# Mutating an antibody Fv against a Bacteroidales virulence protein

The target, a Bacteroidales virulence protein or one domain of it: MKRATITMDGSGRVAVPSDIANVWMSEMELVTLFDVIAPTLRAAVRAVYRSGVLQSCEVERRIRLPNGYYLEVYALPMVMALAFRINTSNAARVRNVLLERLCLRKDRQMLWLSLGETSFYLCPNPTQTCLCDA

The starting antibody Fv: VH: QVQLVQSGAELKKPGASVKLSCKASGYTSTDALVSWVKQATGQGLEWIGEIDVEDGDTYYNEKFKGRATLTADKSTSTAYMELRSLRSEDSAVYFCARHDYSSNNTIWGTGTTVTVSS VL: DIQMTQSPSSLSASVGDRVTITCKASDHINKFLAWYQQKPGQAPRLLISGASSLQTGVPSRFSGSGTGKDYTLTISSLQPEDFATYYCQQELTTPLTFGGGTKVEIK

The predicted pose of the binder on its target:
Amino acid sequence: MKRATITMDGSGRVAVPSDIANVWMSEMELVTLFDVIAPTLRAAVRAVYRSGVLQSCEVERRIRLPNGYYLEVYALPMVMALAFRINTSNAARVRNVLLERLCLRKDRQMLWLSLGETSFYLCPNPTQTCLCDA
Amino acid sequence: QVQLVQSGAELKKPGASVKLSCKASGYTSTDALVSWVKQATGQGLEWIGEIDVEDGDTYYNEKFKGRATLTADKSTSTAYMELRSLRSEDSAVYFCARHDYSSNNTIWGTGTTVTVSS
Amino acid sequence: DIQMTQSPSSLSASVGDRVTITCKASDHINKFLAWYQQKPGQAPRLLISGASSLQTGVPSRFSGSGTGKDYTLTISSLQPEDFATYYCQQELTTPLTFGGGTKVEIK
């Protein structure tokens, strides 16, 4: 299966693939991206499912590895949900890049986020002045 | 910041039971996993099991099945480990580790010493 | 269960030496490996997650590498505070087994 991943280089720059709809990331890739250990990531995944915002049947797939083992991979909605739950500097960088991707315009026009009855802007860092909430 | 406070040292006779506690203080979520790890004197680390504090789901090392019971009280952010039918080889330091994505990655308790002697 | 074989069981080194500790899994663990440091009378301290990801606050002289079954922790220039026992732990599947440990003694 061909899939894309979100990665972070040694300098902390986040790379988001051009085919964002085809993002599928393994638990280990998420552990590395968010700078946590596997038990911490598993706790976050359980919390996302417990909240009811995503169902596992919609965001999980299995891939077969060359060694014959299977590896669980998560779709972009789960990656985004984790980025907004995990409190690490890596998660904050991922959130910021995803917001920037959503807000890309030649003239920096604001974008509407479809969150049901409301539209608002996300603040990428809780210690910074939030332009979105003005 | 989050701290894990483990219960005090225990002296027990063979065949008795012990119940150890691991309490998180500070800002915590109930969506944490708590792992328990045994370290006998001069020995390595041995994983006992883990519990989800929110729903009480548990996973055990088969070596401890039938003797170890993990529970949690989410209202007090406290995890418990009960070890039954104690033997001399259960003498060890028992650590808890909390995996809490909302505050820190992983935090370890300072350990509880259990001594089993006749 | 996945067994973790750690070597050497102990070593002696001088300040400034490069130290290498290895950990071999009985089956492929796909980089689901953590490294811990433990000093006497203390709880383990997480150094590295995902085989190679250095935890916040851990000095850059620590590094991890490996894939499949074979993993390595390297201390590029040993410091006096690195006197400790080091453990690997596989995190692929329960039980989350530890290696036997490597005691690093400073001459």

The site combined helical target residues, including E27, M28, T32, the stretch from A38 to R50, and R85, with loop residues D35 to I37 and I86 to T88. Numbering runs sequentially along each chain, without an antibody scheme. Every structure and every verdict on binding here came from computation, not experiment.

## Step 1: heavy-chain Y101W and light-chain F32Y

Together, heavy-chain Y101W and light-chain F32Y were expected to help binding. In CDR-H3, tryptophan kept tyrosine's contacts with target A43, A44 and I86 and its backbone hydrogen bond to N87, gaining T40 but losing A47 and R85. In CDR-L1, tyrosine preserved the ring contacts with target E27, M28 and A38, reached R42 and hydrogen-bonded to E27.

The pose also shifted, bringing heavy-chain E54 into a salt bridge with target R50 and heavy-chain Y59 against R46, so the gain may have had several sources. Both mutations were kept.

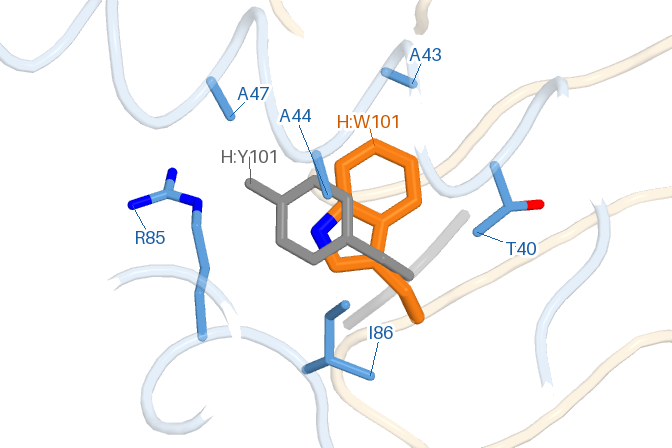
Heavy-chain Y101W beside target T40, A43, A44 and I86, with the old side chain gray, the new one orange and target residues blue. Only one of the repeated predictions is pictured each time, with dashes for its possible hydrogen bonds; the text follows the consensus of the predictions, so the two can differ.

## Step 2: heavy-chain E54Y and D55E

Heavy-chain E54Y with D55E was expected to hurt badly and was dropped. Both original CDR-H2 acids had formed salt bridges with target R50, and the variant could not be placed reliably. Removing one charge and moving the other probably disrupted that pairing.

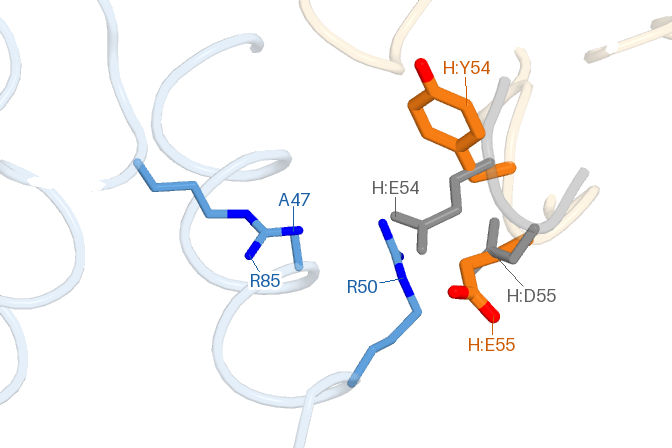
Heavy-chain E54Y and D55E near target A47, R50 and R85, overlaid on the earlier pose.

## Step 3: light-chain S53N and T56D

Light-chain S53N and T56D were expected to help, and both were carried forward. In CDR-L2, serine had only grazed target T32, whereas the longer asparagine hydrogen-bonded to it. Aspartate replaced threonine's faint contact with target D35 with a hydrogen bond to S89, despite sitting near D35's like charge. Light-chain framework residues L46 and S49 also settled against target I37. The added contacts apparently outweighed any repulsion.

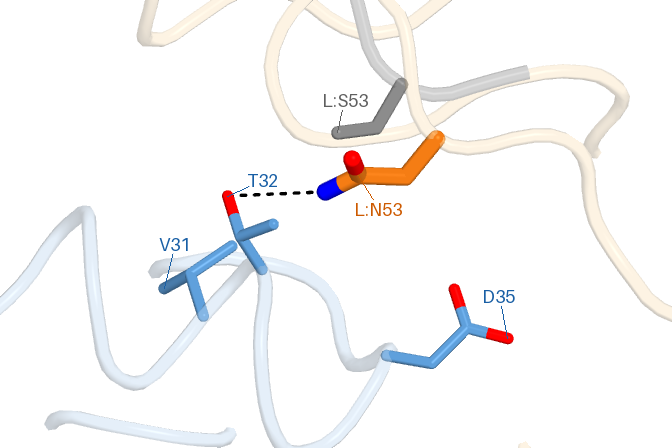
Light-chain S53N with target V31, T32 and D35.

## Step 4: heavy-chain D52N and light-chain Y32P

A large predicted loss followed heavy-chain D52N with light-chain Y32P, and neither was kept. The CDR-H2 aspartate had bridged target R46 and R50, which neutral asparagine cannot do as strongly, while proline lacks the hydroxyl that had bonded to target E27. No dependable pose emerged, and either mutation could have been responsible.

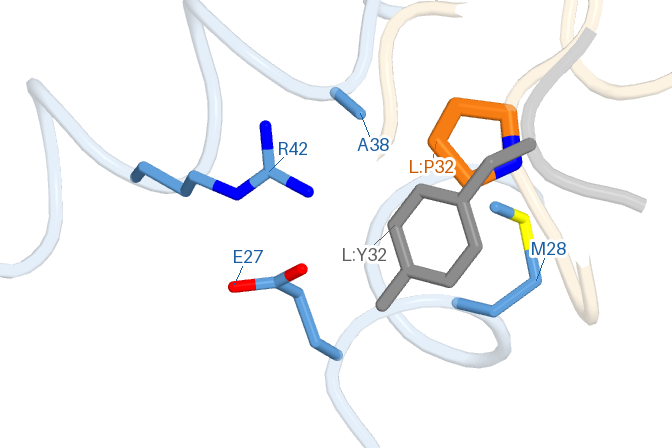
Light-chain Y32P overlaid on the earlier pose, near target E27, M28, A38 and R42.

## Step 5: heavy-chain Y59L and light-chain Y32M

Heavy-chain Y59L and light-chain Y32M were expected to hurt severely and were discarded. The tyrosines had rested against target R46 and the E27/M28 patch, respectively. Their replacements are hydrophobic but lack flat rings and hydroxyls, which may explain why the binding position became uncertain.

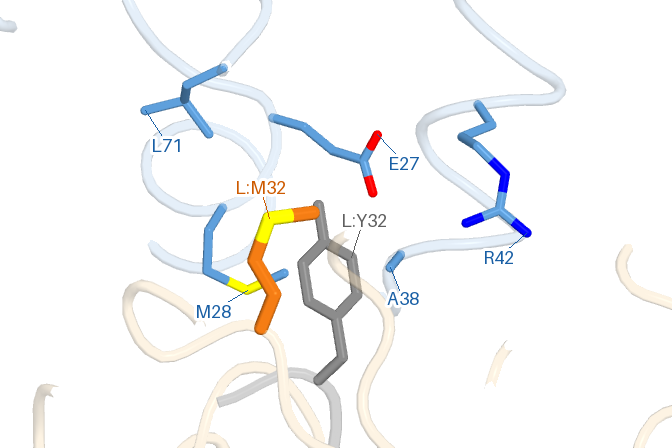
Light-chain Y32M among target E27, M28, A38 and R42.

## Step 6: heavy-chain N105S and light-chain Y32L

Pairing heavy-chain N105S with light-chain Y32L was also expected to hurt greatly, so it was set aside. The variant had no reliable pose. By then, the CDR-H3 asparagine had no steady target contact, so suspicion fell mainly on losing the tyrosine at target E27, though an effect on loop shape remained possible.

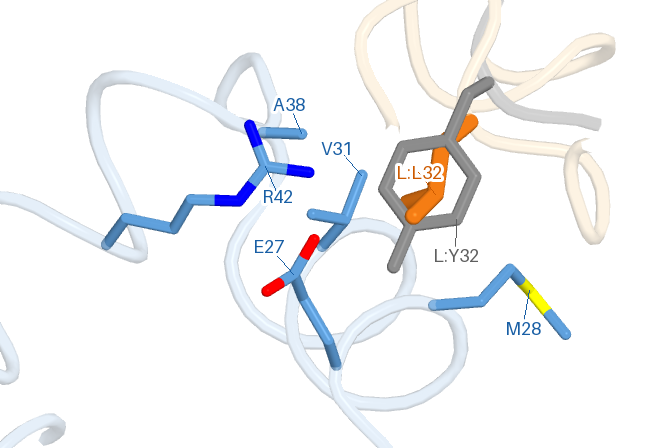
Light-chain Y32L near target E27, M28, V31 and A38.

## Step 7: light-chain Y32N and D56I

Light-chain Y32N with D56I fell far below the best design so far in predicted binding. Asparagine is polar but too small to cover target M28 and A38 as tyrosine had, and isoleucine's side chain cannot hydrogen-bond to target S89. The model could not settle on a pose, and both were dropped.

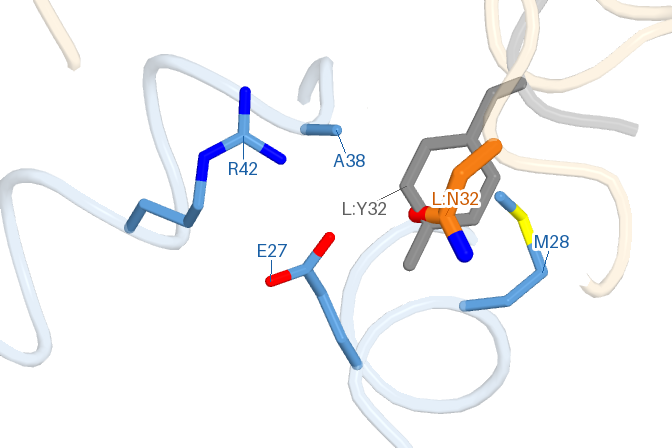
Light-chain Y32N facing target E27, M28, A38 and R42.

## Step 8: heavy-chain D52E and light-chain Y32F

Heavy-chain D52E and light-chain Y32F were expected to hurt and were not retained. Glutamate preserved the salt bridges to target R46 and R50 and also touched A43. Phenylalanine still lay against target E27, M28 and A38, but lost the E27 hydrogen bond and the R42 contact. This suggested that the hydroxyl mattered, although the longer acid might also have cost something.

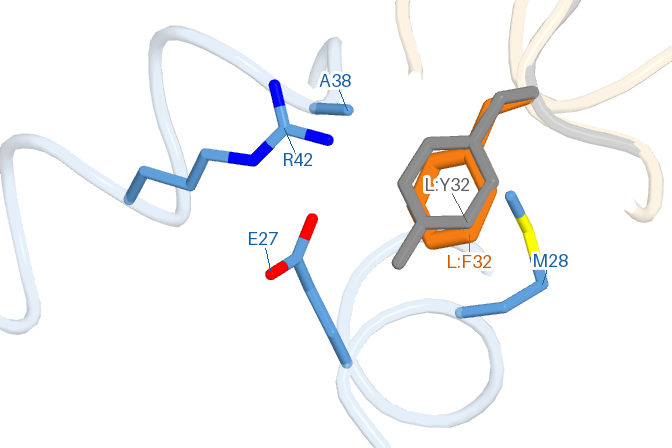
Light-chain Y32F beside target E27, M28, A38 and R42.

## Step 9: heavy-chain W101F and light-chain E91W

The expected damage from heavy-chain W101F with light-chain E91W was large, and the pair was rejected. Phenylalanine offered less surface for target T40, A43, A44 and I86. In CDR-L3, bulky tryptophan replaced a glutamate bonded to the target A38 backbone. Lost coverage or crowding could explain the lack of a trustworthy pose.

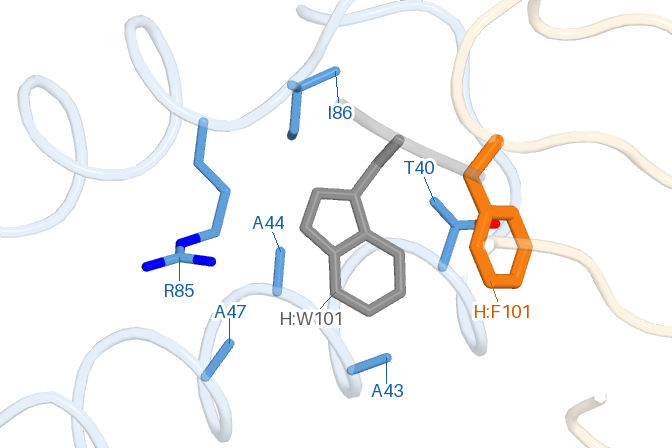
Heavy-chain W101F near target T40, A43, A44 and I86.

## Step 10: heavy-chain H99F and W101Y

Heavy-chain H99F and W101Y were expected to hurt considerably and were left behind. Histidine had touched target I37, and tryptophan the surface around A43, but the variant's placement was unresolved. Tyrosine had been accommodated at position 101 in the starting design, hinting that the larger, nonpolar phenylalanine at 99 contributed.

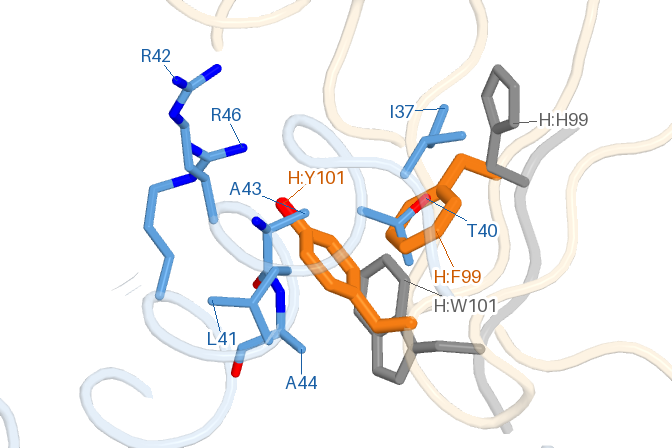
Heavy-chain W101Y and H99F overlaid on the earlier pose, near target I37, T40, A43 and A44.

## Step 11: light-chain Q55W and L96R

With light-chain Q55W and L96R, predicted binding dropped sharply, and neither went forward. Glutamine had hydrogen-bonded to target D35, while the CDR-L3 leucine only brushed P39. No firm pose remained, perhaps because tryptophan displaced a polar contact or arginine brought charge to a nonpolar spot.

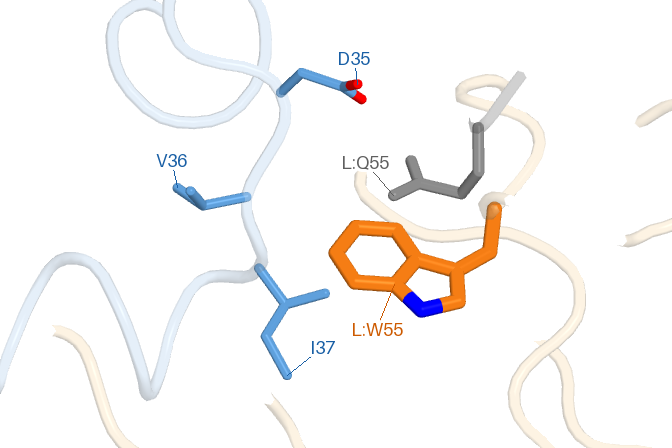
Light-chain Q55W with target D35, V36 and I37.

## Step 12: heavy-chain L33I and light-chain N53K

Heavy-chain L33I plus light-chain N53K was expected to hurt a great deal and was dropped. In CDR-H1, isoleucine touched target A43 instead of P39. Lysine exchanged the hydrogen bond to target T32 for a salt bridge with D35, while light-chain L46 and S49 lost their hold on the target V36/I37 loop. The new charge pair apparently could not repay those losses.

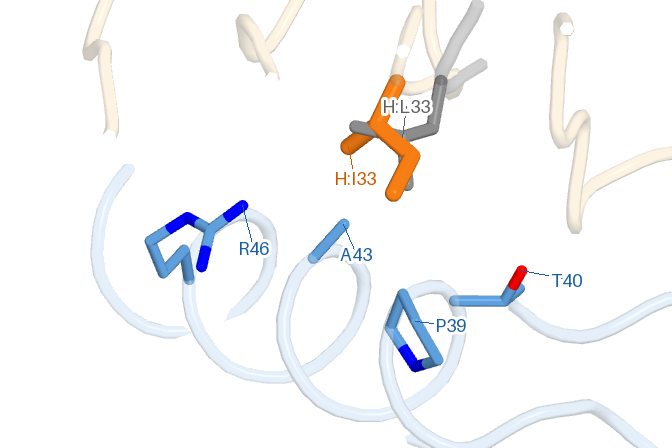
Heavy-chain L33I near target P39, T40, A43 and R46.

## Step 13: light-chain L54G and E91D

Light-chain L54G and E91D were expected to help, giving a new best design so far. Glycine, like leucine, hardly met target D35. The shorter acid lost the hydrogen bond to the target A38 backbone but nestled against A38 and P39, keeping its own backbone bond to R42. A snugger fit or a more flexible CDR-L2 was possible, but the contacts did not clearly explain the gain.

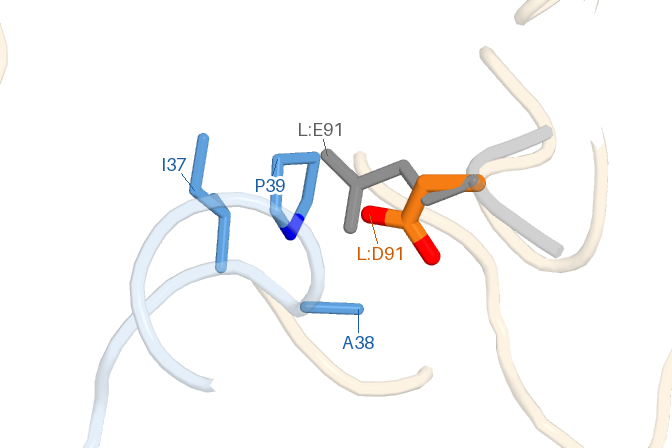
Light-chain E91D beside target I37, A38 and P39.

## Step 14: heavy-chain Y59W and light-chain D91R

Heavy-chain Y59W with light-chain D91R was expected to hurt heavily and was discarded. Tryptophan removed a tyrosine that by now hydrogen-bonded to target R46. Arginine put a long, positive side chain where aspartate had fitted against target A38 and P39, near R42. Crowding or repulsion may have prevented a credible pose.

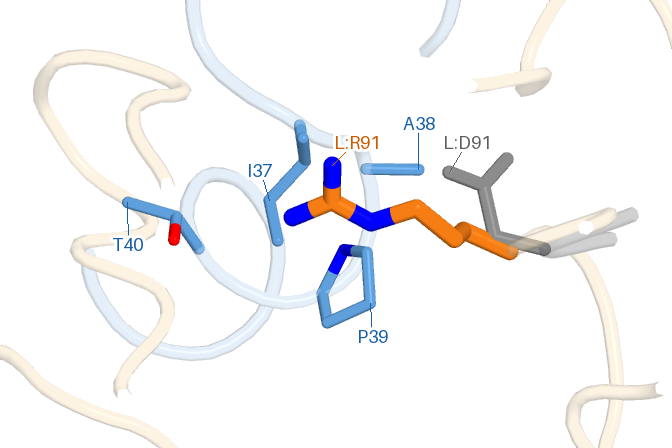
Light-chain D91R overlaid on the earlier pose, near target I37, A38, P39 and T40.

## Step 15: heavy-chain D31L and light-chain S49R

A steep decline was predicted for heavy-chain D31L with light-chain S49R, so neither was adopted. Leucine could not sustain the CDR-H1 aspartate's salt bridge with target R85. Arginine was probably too large where serine had bonded to the target V36 backbone and touched I37. The complex could not be modelled with confidence.

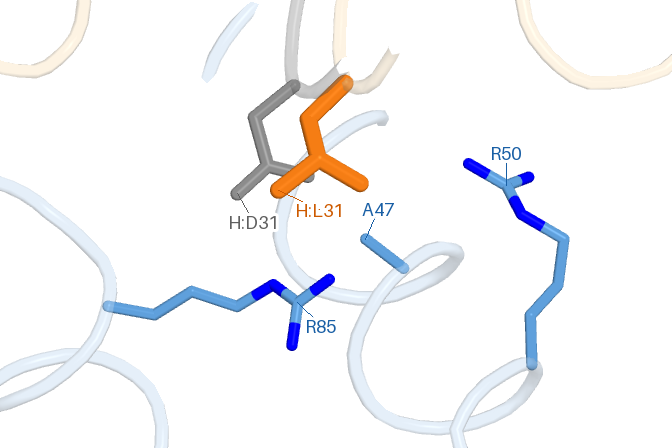
Heavy-chain D31L overlaid on the earlier pose, near target A47, R50 and R85.

## Step 16: light-chain G54L and D56T

Reverting through light-chain G54L and D56T was expected to hurt, so glycine and aspartate stayed. Position 54 remained marginal to the interface. Threonine removed the like charge beside target D35 but lost the S89 hydrogen bond, suggesting that the bond was worth more.

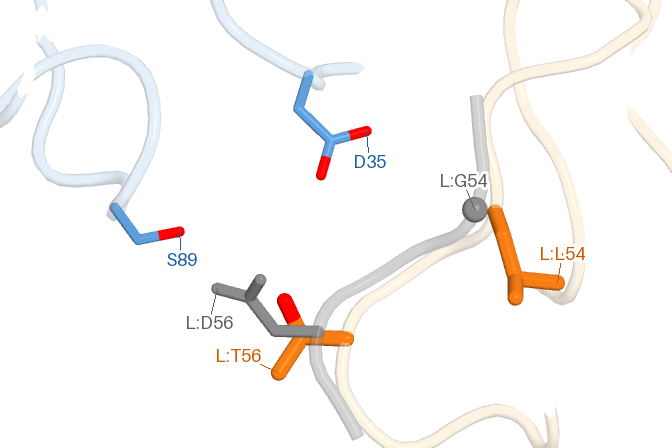
Light-chain D56T and G54L with target D35 and S89.

## Step 17: light-chain D56T and D91E

Light-chain D56T with D91E was likewise expected to hurt and was not kept. Glutamate regained the target A38 backbone bond, but the bond to S89 disappeared, as did light-chain K31's contact with target M28. This again pointed toward aspartate at 56, without isolating its effect.

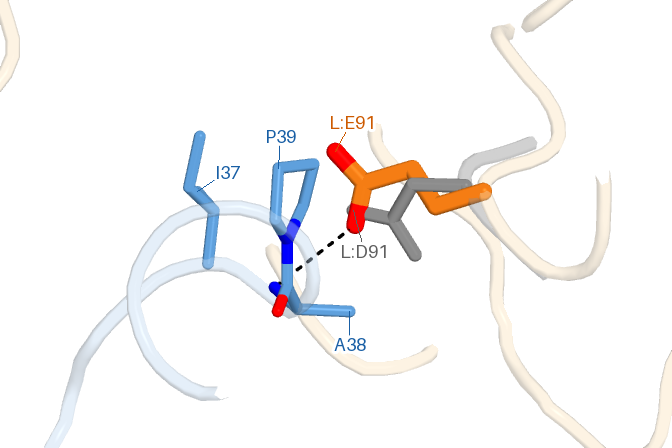
Light-chain D91E near target I37, A38 and P39.

## The final design

The best design overall came from step 13: VH: QVQLVQSGAELKKPGASVKLSCKASGYTSTDALVSWVKQATGQGLEWIGEIDVEDGDTYYNEKFKGRATLTADKSTSTAYMELRSLRSEDSAVYFCARHDWSSNNTIWGTGTTVTVSS VL: DIQMTQSPSSLSASVGDRVTITCKASDHINKYLAWYQQKPGQAPRLLISGASNGQDGVPSRFSGSGTGKDYTLTISSLQPEDFATYYCQQDLTTPLTFGGGTKVEIK

It carried heavy-chain Y101W and light-chain F32Y, S53N, L54G, T56D and E91D. Its modelled interface was confident, and its predicted binding was far better than the start's.

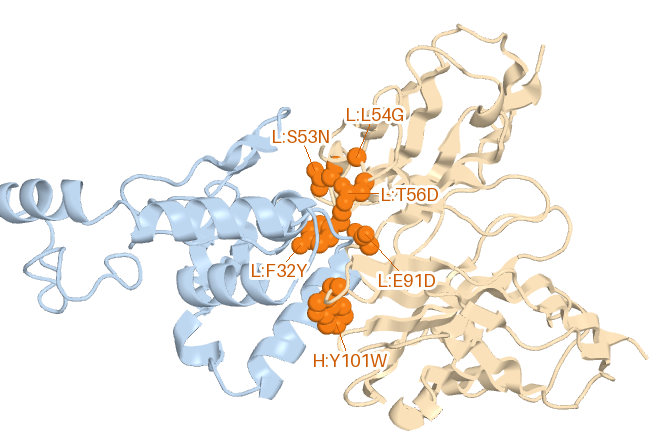
The final complex, with the target pale blue, the binder pale orange and side chains differing from the start as orange spheres.

## What this target wants from a binder

The predictions favored heavy-chain acids at 31, 52, 54 and 55 facing target R85, R46 and R50. They also favored aromatic anchors: heavy-chain W101 across target T40, A43, A44 and I86, heavy-chain Y59 at target R46, and light-chain Y32 covering target M28 while bonding to E27.

Elsewhere, they favored modestly sized polar light-chain residues: S49 at the target V36 backbone, N53 at T32, Q55 at D35, D56 at S89, and D91 against A38 and P39.

The modelling argued against removing those acids, replacing light-chain Y32, or adding bulk or positive charge along target D35 to P39. Because every mutation came with a partner, the preference at any single position remained an inference.